# Fitting an antibody to the helices of a bacterial regulator

How do you grip a surface that is oily in some places and charged in others? The target here, a bacterial transcriptional regulator, offers helices and short loops where aromatic rings and aliphatic side chains sit among lysines, a glutamine and a glutamate. A binder has to cover nonpolar surface while replacing the hydrogen bonds that buried polar groups would otherwise make with water.

Target sequence: MPVRNNLIGLLEKKGKSLYWLAQETGISYPTLHKISKNETDSIKFSILELICKVLECRLEEFLEIKE

Starting antibody Fv: VH: QVQLVQSGAEVKKPGSSVKVSCKASGYTEDYQFHHWVRQAPGQGLEWMGVIFIEFGDTDYNQRFKGRVTITADESTSTAYMELSSLRSEDTAVYYCARLELRLEEGSYWGQGTLVTVSS VL: DIVMTQTPLSLSVTPGQPASISCRSSRSLENYFGNSYLHWYLQKPGQSPQLLIYKASNRAIGVPDRFSGSGSGTDFTLKISRVEAEDVGVYYCSQSAGGFPTFGQGTKLEIK

Predicted complex (target, then binder):
Amino acid sequence: MPVRNNLIGLLEKKGKSLYWLAQETGISYPTLHKISKNETDSIKFSILELICKVLECRLEEFLEIKE
Amino acid sequence: QVQLVQSGAEVKKPGSSVKVSCKASGYTEDYQFHHWVRQAPGQGLEWMGVIFIEFGDTDYNQRFKGRVTITADESTSTAYMELSSLRSEDTAVYYCARLELRLEEGSYWGQGTLVTVSS
Amino acid sequence: DIVMTQTPLSLSVTPGQPASISCRSSRSLENYFGNSYLHWYLQKPGQSPQLLIYKASNRAIGVPDRFSGSGSGTDFTLKISRVEAEDVGVYYCSQSAGGFPTFGQGTKLEIK
């Protein structure tokens, strides 16, 4: 996939877990697990907004186009 | 309905390891967190770690870093907590629990497993 | 770690009288949605803990309405409007806001 996310890297920088993020955002743990593994080919804008707001990061810190 | 049943009490020598099991039975959701919490005699509750059974994802209290390993067998709905390099201070009742994201469904605790560490 | 401090550490209450327990956290337990991730448990003698109140003020299934929770941010209170003999045990506040749960020291409730 040319588009990848850095969810795990951002969580590590914040000293937080996927478990914490699921509680903080209300997003289901299986959904966050798939995102963290880069196993999805799409992410709803509402989920993108919520993750970036909760992690206090810019969209380009979360997503990138990569080779 | 939902029950968490733990393995029996154990007596261990300092320096050894203990592995406590926690089997879920009854109604279970598609995805489940198993927390481990201990309680030394006359003391309060101390969180040790958690596993998401379906994926095997874990998170640990840094206080126990390197000594605690939590595993699971999804096919039997059983979680395991192994604590190594036991000390007398590890004498406690060890609980498994579901302290969930969806707390409106409640929380469930095992009956507790007494681990005694003595020479 | 988010430190949870309970007061008092013990209570002795005449049956039928009210009881009140305070819990303070070292930082806000409020999440993005404004919910306070503060929970109350009761551990009756010889038993495992059981959930009483979740997210500061919501009673868990099966919990009598004489139990109520209130508070937000860093300051929380559990109230029992009329203490009964079955309420004896140790009450713990717990937080799930800070990456992993932590618990208060416990408040032992006894009947006079």
């Amino acid at each position: 996939m040319p588009v990848r996310n850095n969810l795990i890297g951002l969580l590590e920088k914040k000293g937080k877990s996927l478990y914490w993020l699921a509680q903080e955002t209300g997003i289901s743990y299986p959904t966050l697990h798939k995102i963290s593994k880069n196993e999805t080919d799409s992410i709803k804008f509402s989920i993108l907004e919520l993750i970036c707001k909760v992690l206090e990061c810019r969209l380009e810190e979360f997503l990138e186009i990569k080779e | 309905q939902v029950q968490l049943v733990q393995s029996g009490a154990e007596v261990k020598k300092p320096g050894s390891s203990v592995k406590v099991s926690c089997k879920a039975s009854g109604y279970t959701e598609d995805y489940q967190f198993h927390h481990w919490v201990r309680q030394a005699p006359g003391q309060g509750l101390e969180w040790m770690g958690v596993i998401f059974i379906e994926f095997g994802d874990t998170d640990y209290n840094q206080r126990f870093k390197g000594r605690v390993t939590i595993t699971a067998d999804e096919s039997t709905s059983t979680a395991y907590m192994e604590l190594s390099s036991l000390r007398s201070e590890d004498t406690a009742v060890y609980y498994c629990a579901r302290l969930e994201l969806r707390l409106e469904e409640g929380s469930y605790w095992g009956q507790g497993t007494l681990v005694t560490v003595s020479s | 770690d988010i430190v949870m401090t309970q007061t008092p550490l013990s209570l002795s209450v005449t049956p039928g009288q009210p009881a009140s327990i305070s819990c303070r956290s070292s930082r806000s337990l409020e999440n993005y949605f404004g919910n306070s991730y503060l929970h109350w448990y009761l551990q009756k003698p010889g038993q495992s803990p059981q959930l009483l109140i979740y997210k500061a003020s919501n009673r868990a299934i099966g919990v009598p309405d004489r139990f109520s929770g209130s508070g937000s941010g860093t300051d929380f209170t559990l109230k029992i409007s009329r203490v009964e003999a079955e309420d004896v045990g140790v009450y713990y506040c717990s937080q799930s806001a800070g990456g992993f749960p932590t618990f208060g020291q416990g408040t032992k409730l006894e009947i006079k």

All structures and outcomes here are computed predictions, and none rests on measurement. The prefixes H: and L: mark the binder's heavy and light chains, each numbered sequentially, while target residues have no prefix. Every step starts from the best design so far and is compared with it.

## Step 1: L:Y37L and L:G98D

With L:Y37L and L:G98D, is predicted binding tightened or loosened? Tightened, by the look of it, and both substitutions are kept.

In CDR-L3, L:Gly98 only grazes Trp20, whereas aspartate forms a salt bridge with Lys16. In CDR-L1, leucine gives up the hydrogen bond from L:Tyr37 to the Gln23 backbone. The charge pair may outweigh that loss, but neither substitution is tested alone.

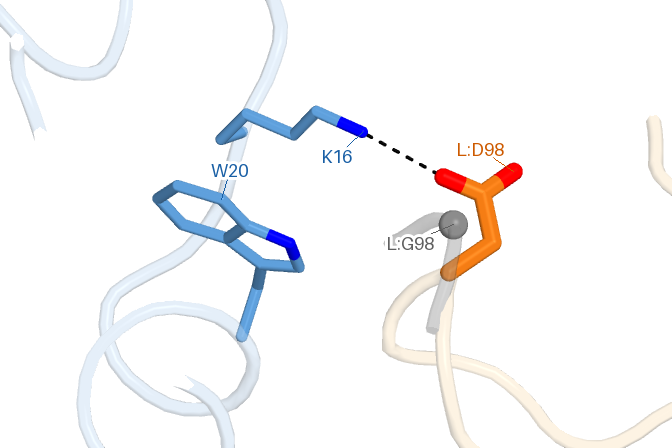
L:G98D beside Lys16 and Trp20, with the old side chain in gray, the new one in orange and target residues in blue. Dashes in these pictures mark polar contacts in a single prediction; the text counts only contacts that most of the models share.

## Step 2: H:F33I, H:F52V and H:D57Y

Is modelled binding worse or better with H:F33I, H:F52V and H:D57Y? Far worse, so all three are dropped.

Beforehand, H:Phe33 rests against Tyr19 and Tyr29, H:Phe52 covers Tyr29 and Pro30, and H:Asp57 hydrogen-bonds to Tyr29 and His33. The variant cannot be placed reliably, perhaps because three partners of Tyr29 change at once.

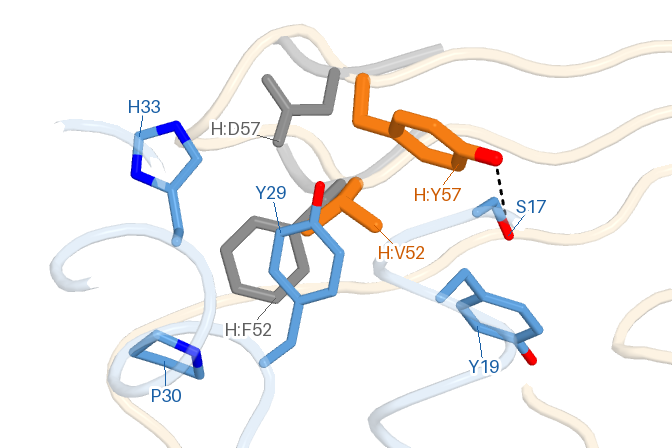
H:D57Y and H:F52V with Tyr19, Tyr29, Pro30 and His33.

## Step 3: L:F33I

Would L:F33I likely compromise the binder's hold? Unlikely; the hold is predicted to tighten, and isoleucine stays.

L:Phe33 touches Thr25 and Leu50, while isoleucine here touches only Thr25. Its neighbours gain, however: L:Asn31 hydrogen-bonds to the Gln23 backbone and leans on Glu24, and L:Tyr32 adds a backbone-to-backbone bond with Glu24. The smaller side chain may let CDR-L1 settle closer to the helix.

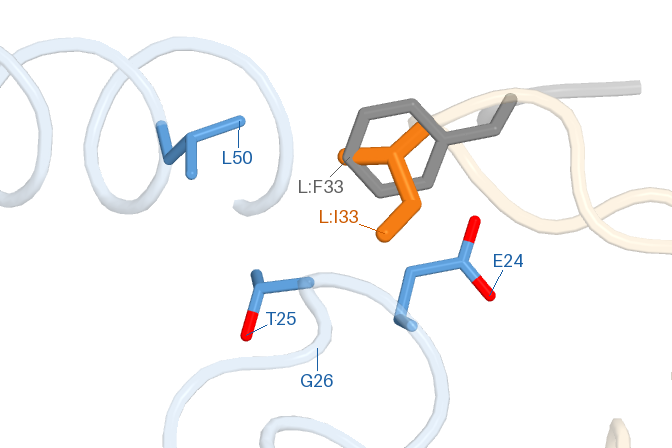
L:F33I with Glu24, Thr25 and Leu50.

## Step 4: H:F55Y

Does H:F55Y tighten or loosen computed binding? Seemingly neither, so phenylalanine remains.

In CDR-H2, H:Phe55 lies against Tyr29, Pro30 and His33. Tyrosine, the same ring with a hydroxyl added, keeps only His33. The contacts do not explain why this costs so little.

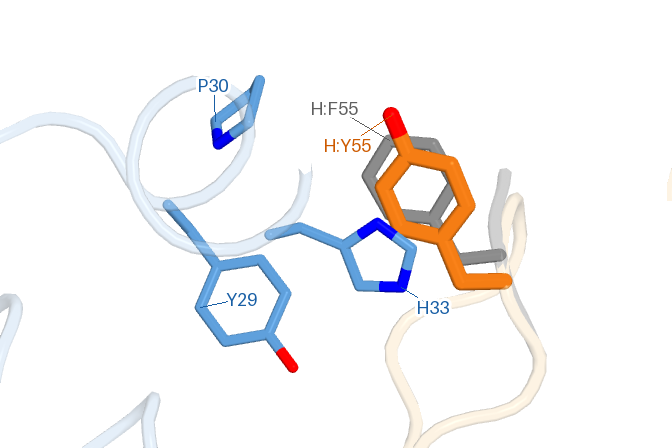
H:F55Y with Tyr29, Pro30 and His33.

## Step 5: H:E100R, L:N31R and L:Y32W

Is predicted binding worse or better with H:E100R, L:N31R and L:Y32W? Much worse, and the set is discarded.

H:Glu100 and L:Asn31 had supplied hydrogen bonds to Tyr19 and the Gln23 backbone, with L:Tyr32 spanning Glu24, Leu50, Lys53 and Val54. No trustworthy arrangement emerges for the variant. Three larger side chains, two newly positive, plausibly disrupt this polar fit.

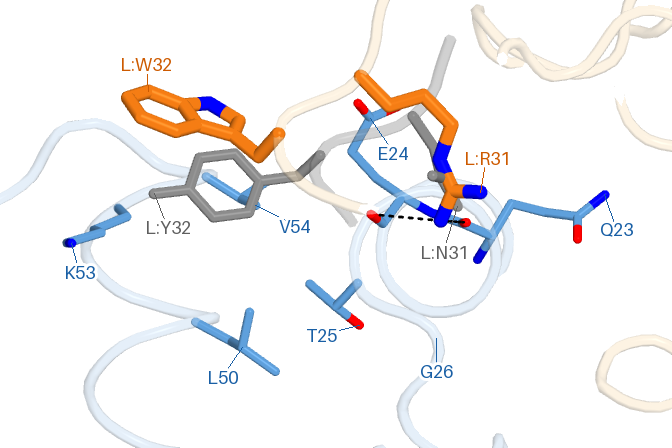
L:Y32W and L:N31R with Gln23, Glu24, Leu50, Lys53 and Val54.

## Step 6: H:F52I and L:Y32S

Would H:F52I with L:Y32S be expected to compromise the hold? Yes, probably, and neither is kept.

H:Ile52 retains Tyr29 but loses Pro30. L:Ser32 gives up Leu50, Lys53 and Val54 while adding a hydrogen bond to the Glu24 backbone, and H:Asp59 gains one to Ser17. The new bonds apparently do not compensate, though the cost cannot be assigned to either substitution.

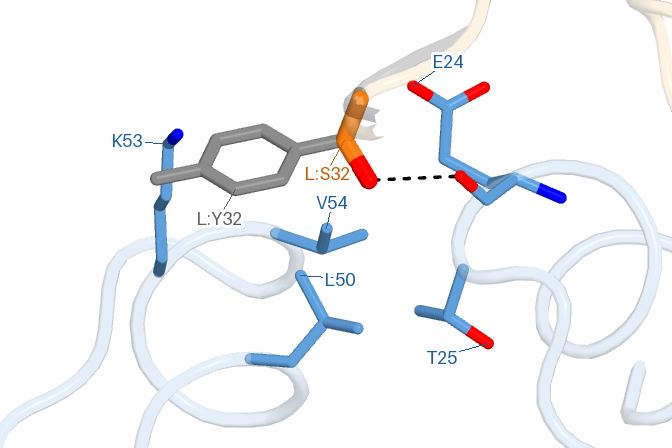
L:Y32S with Glu24, Leu50, Lys53 and Val54.

## Step 7: L:Y32A

With L:Y32A, is modelled binding tighter or looser? Apparently neither, so the best design so far stands.

Alanine loses the ring's contacts with Leu50, Lys53 and Val54, yet preserves the packing and backbone hydrogen bonds at Glu24. This suggests that the main chain does most of the work at this position.

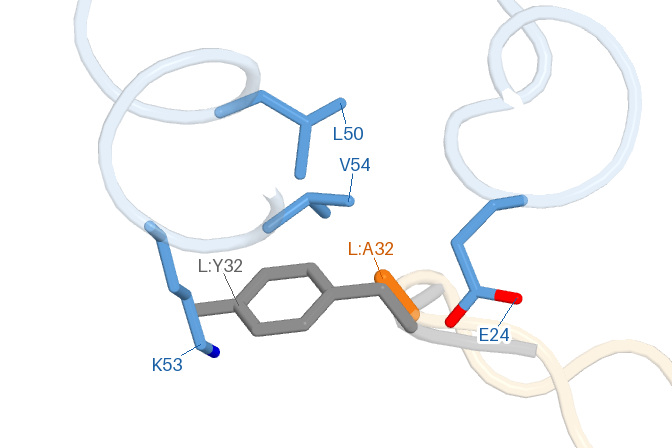
L:Y32A with Glu24, Leu50, Lys53 and Val54.

## Step 8: H:Y31W and L:G99L

Do H:Y31W and L:G99L make computed binding worse or better? Worse, and both are set aside.

In CDR-H1, H:Tyr31 sits against Pro30, but tryptophan finds no lasting contact. L:Gly99 skims Tyr19 and Trp20, whereas leucine reaches Lys16. The cost could lie in the lost Pro30 contact or in replacing glycine, which permits unusual backbone shapes.

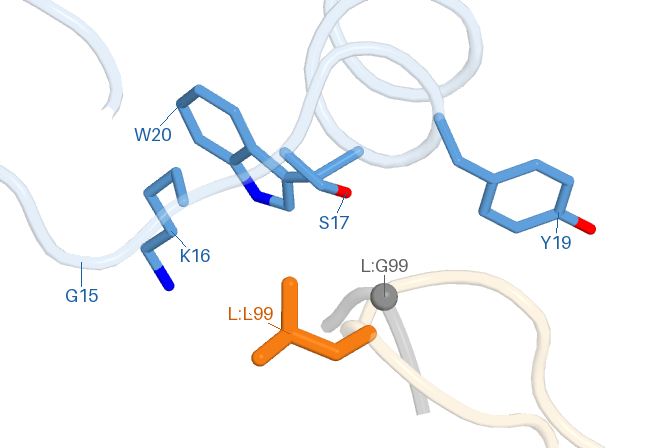
L:G99L with Lys16, Tyr19 and Trp20.

## Step 9: L:I33Q and L:A97L

Are L:I33Q and L:A97L likely to compromise the grip? Yes, it is predicted to weaken, so neither carries forward.

L:Gln33 stays against Thr25 and adds a hydrogen bond to its backbone. L:Leu97 presses on Glu24, where alanine only brushed Trp20 and Glu24, and H:Asp57 picks up a bond to His33. These apparent gains leave the decline unexplained.

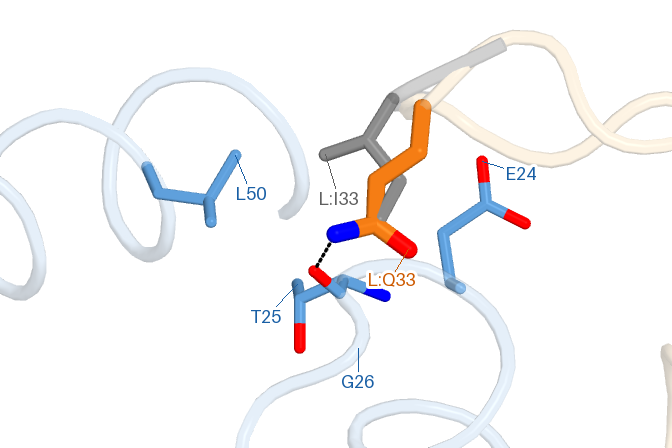
L:I33Q with Glu24, Thr25 and Leu50.

## Step 10: H:F52L, H:F55V and L:Y32D

Is predicted binding worse or better with H:F52L, H:F55V and L:Y32D? Worse by a wide margin, and all are dropped.

The variant has no dependable modelled position. It removes two rings that covered Tyr29, Pro30 and His33, and replaces a third with a carboxylate beside Glu24. Lost packing and charge repulsion are both plausible causes.

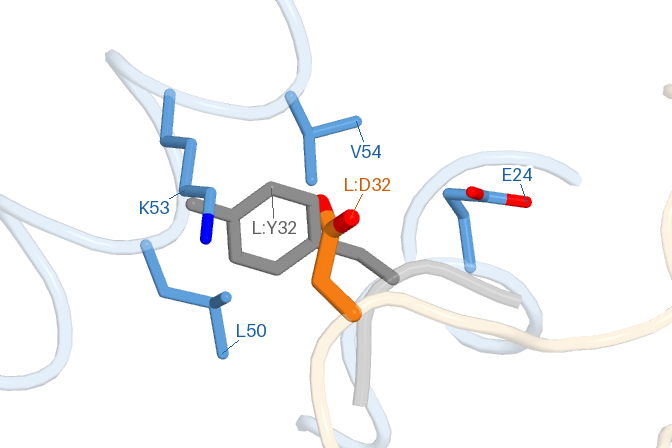
L:Y32D with Glu24, Leu50, Lys53 and Val54.

## Step 11: H:L101F and L:E30L

With H:L101F and L:E30L, does modelled binding tighten or loosen? Seemingly neither, and the pair is not adopted.

In CDR-H3, H:Leu101 contacts Gln23, and phenylalanine extends this to Ala22. L:Leu30 loses the glutamate's faint touch on Glu24. Either both changes matter little or their effects cancel.

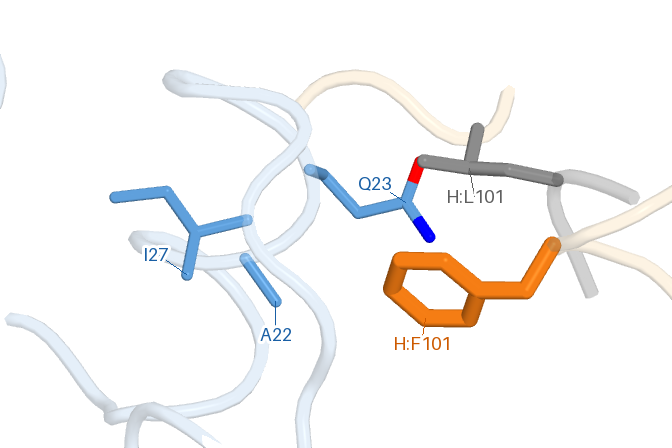
H:L101F with Ala22, Gln23 and Ile27.

## Step 12: H:F55Y, L:Y32A and L:P101I

Would H:F55Y, L:Y32A and L:P101I likely compromise the hold? Unlikely; the computed hold tightens, and all three join the best design so far.

H:Tyr55 keeps Tyr29 and His33 but loses Pro30, while L:Ala32 retains only the Glu24 interactions. L:Ile101 lightly touches Tyr19, where proline had no stable contact, and H:Asp59 gains a hydrogen bond to Ser17. The first two substitutions were each neutral alone, so the gain may come from L:P101I reshaping CDR-L3 or from the combination.

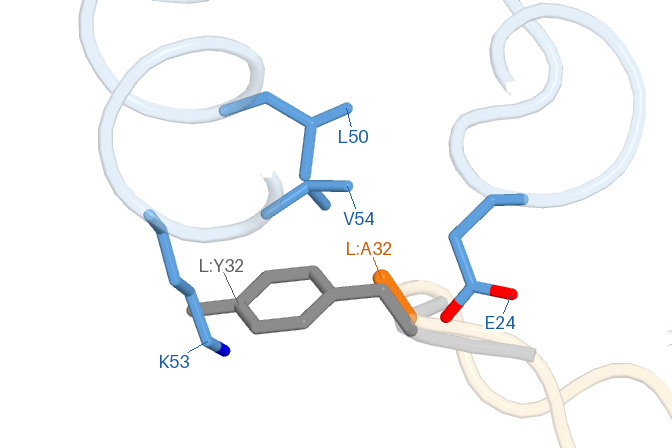
L:Y32A with Glu24, Leu50, Lys53 and Val54.

## Step 13: H:F52S and L:G99M

Is binding expected to be worse or better with H:F52S and L:G99M? Worse, so neither stays.

H:Ser52 loses the ring's contact with Tyr29. L:Met99 lies against Lys16 and Trp20, replacing glycine's light touch on Tyr19 and Trp20. Uncovering Tyr29 may hurt, as may losing the flexible glycine.

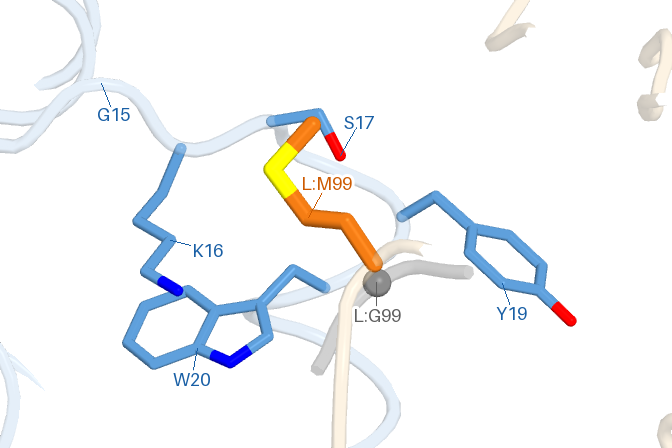
L:G99M with Lys16, Tyr19 and Trp20.

## Step 14: H:F33D, H:Y55K and H:D59G

With H:F33D, H:Y55K and H:D59G, is predicted binding tightened or loosened? Loosened, it appears, and the set is discarded.

H:Asp33 loses Tyr19 and Tyr29, H:Lys55 keeps His33 but trades Tyr29 for Leu18, and H:Gly59 drops the Ser17 bond. Although H:Phe52 now reaches Tyr19, charged side chains are probably poor replacements for rings on this aromatic patch.

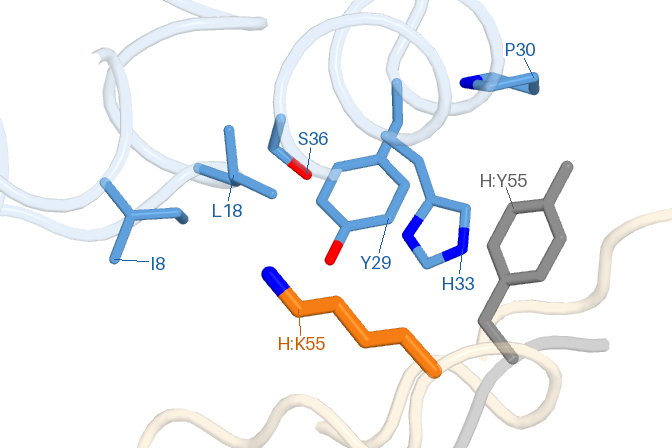
H:Y55K with Leu18, Tyr29, Pro30 and His33.

## Step 15: H:E104S, L:A32S and L:S96T

Would H:E104S, L:A32S and L:S96T compromise the modelled hold? Yes, most likely, so none is retained.

Neither H:Glu104 nor its replacement steadily touches the target, and L:Thr96 preserves serine's hydrogen bond to Gln23. L:Ser32 keeps alanine's contacts and adds a bond to the Glu24 backbone. Nothing in these contacts accounts for the loss.

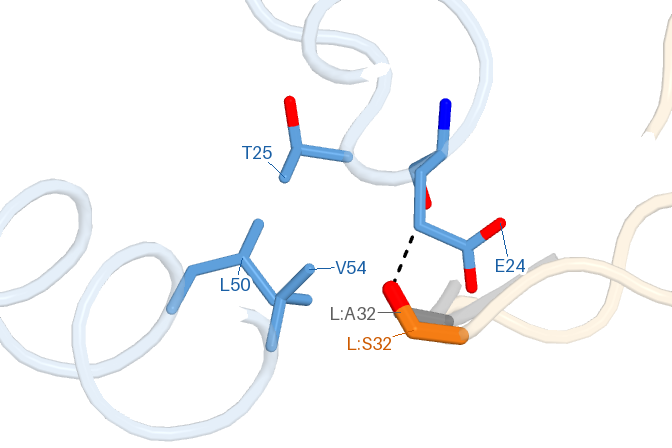
L:A32S with Glu24, Thr25, Leu50 and Val54.

## Step 16: H:F52I and H:E104S

Is computed binding worse or better with H:F52I and H:E104S? Neither; it is about the same, and the pair is left out.

Like phenylalanine, H:Ile52 rests on Tyr29, suggesting that a sizeable aliphatic group can serve here. H:Ser104, like the glutamate, has no steady target partner. Elsewhere, L:Ser96 loses its Gln23 bond with no evident net cost.

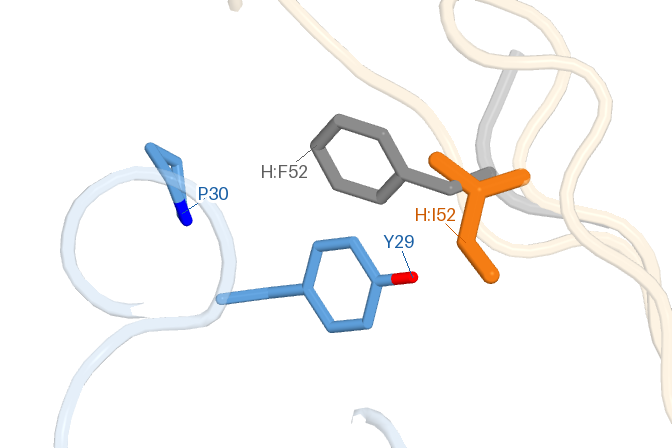
H:F52I with Tyr29 and Pro30.

## Step 17: L:F100P

Does L:F100P tighten or loosen predicted binding? Neither, by the look of it, so phenylalanine stays.

Neither residue holds a target contact at this CDR-L3 position. Elsewhere, H:Asp59 settles against Ser17, L:Asp98 regains a Lys16 salt bridge that had lapsed, and L:Ser96 loses its Gln23 bond. These indirect shifts may offset one another.

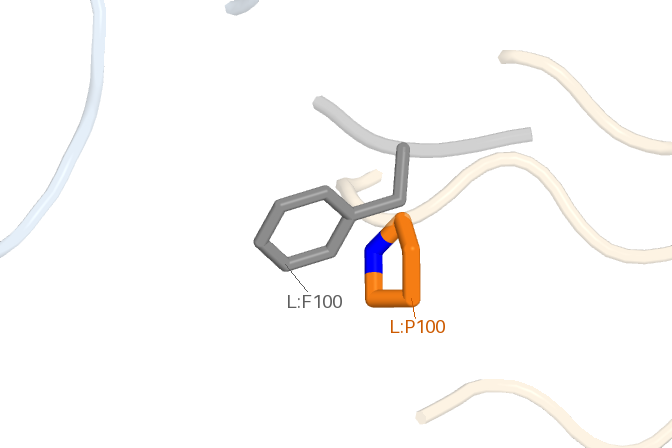
L:F100P, with no target residue close enough to draw.

## What this target wants from a binder

The best design overall comes from step 12 and carries H:F55Y, L:Y32A, L:F33I, L:Y37L, L:G98D and L:P101I. Its predicted binding is far better than the starting design's, with moderate confidence in the modelled interface.

Final design: VH: QVQLVQSGAEVKKPGSSVKVSCKASGYTEDYQFHHWVRQAPGQGLEWMGVIFIEYGDTDYNQRFKGRVTITADESTSTAYMELSSLRSEDTAVYYCARLELRLEEGSYWGQGTLVTVSS VL: DIVMTQTPLSLSVTPGQPASISCRSSRSLENAIGNSLLHWYLQKPGQSPQLLIYKASNRAIGVPDRFSGSGSGTDFTLKISRVEAEDVGVYYCSQSADGFITFGQGTKLEIK

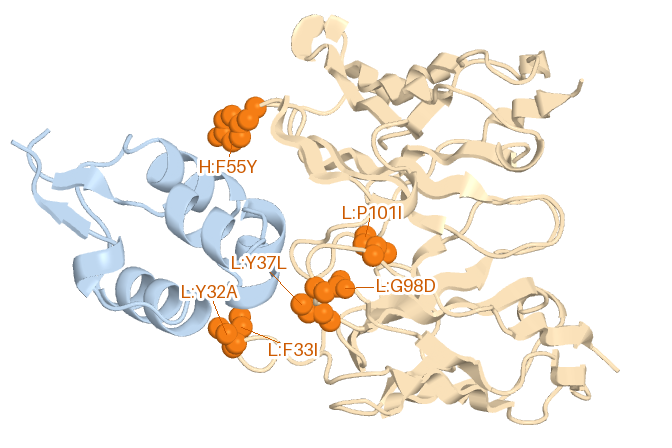
The final complex, with the target in pale blue, the binder in pale orange and side chains that differ from the start as orange spheres.

On the heavy chain, the predictions favor large, mostly nonpolar side chains over the target's rings: H:Phe33 on Tyr19 and Tyr29, H:Phe52 on Tyr29, and H:Tyr55 on Tyr29 and His33. H:Ile52 appears tolerable, and H:His35 adds packing on Tyr19. Around them, H:Asp57, H:Asp59 and H:Glu100 hydrogen-bond to Tyr29, Ser17 and Tyr19 respectively.

On the light chain, they favor a close fit along Gln23 to Thr25. L:Asn31 and the backbone of L:Ala32 provide hydrogen bonds, with no ring needed at the latter. Aliphatic side chains complete the final model, where L:Ile33, the only gain isolated to one substitution, meets Thr25 and Leu50, and L:Leu37 meets Gln23. An acid near Lys16 may help, but the L:Asp98 salt bridge is absent from that model, and L:Arg27 leaves a like charge near the lysine.

The predictions argue against stripping several partners from Tyr29 at once, crowding the polar contacts with arginines, enlarging L:Gly99, or introducing L:Ser32 or L:Asp32, although each warning comes from combined substitutions. Overall, they favor keeping the aromatic patch covered and the CDR-L1 backbone close to the helix over simply adding contacts.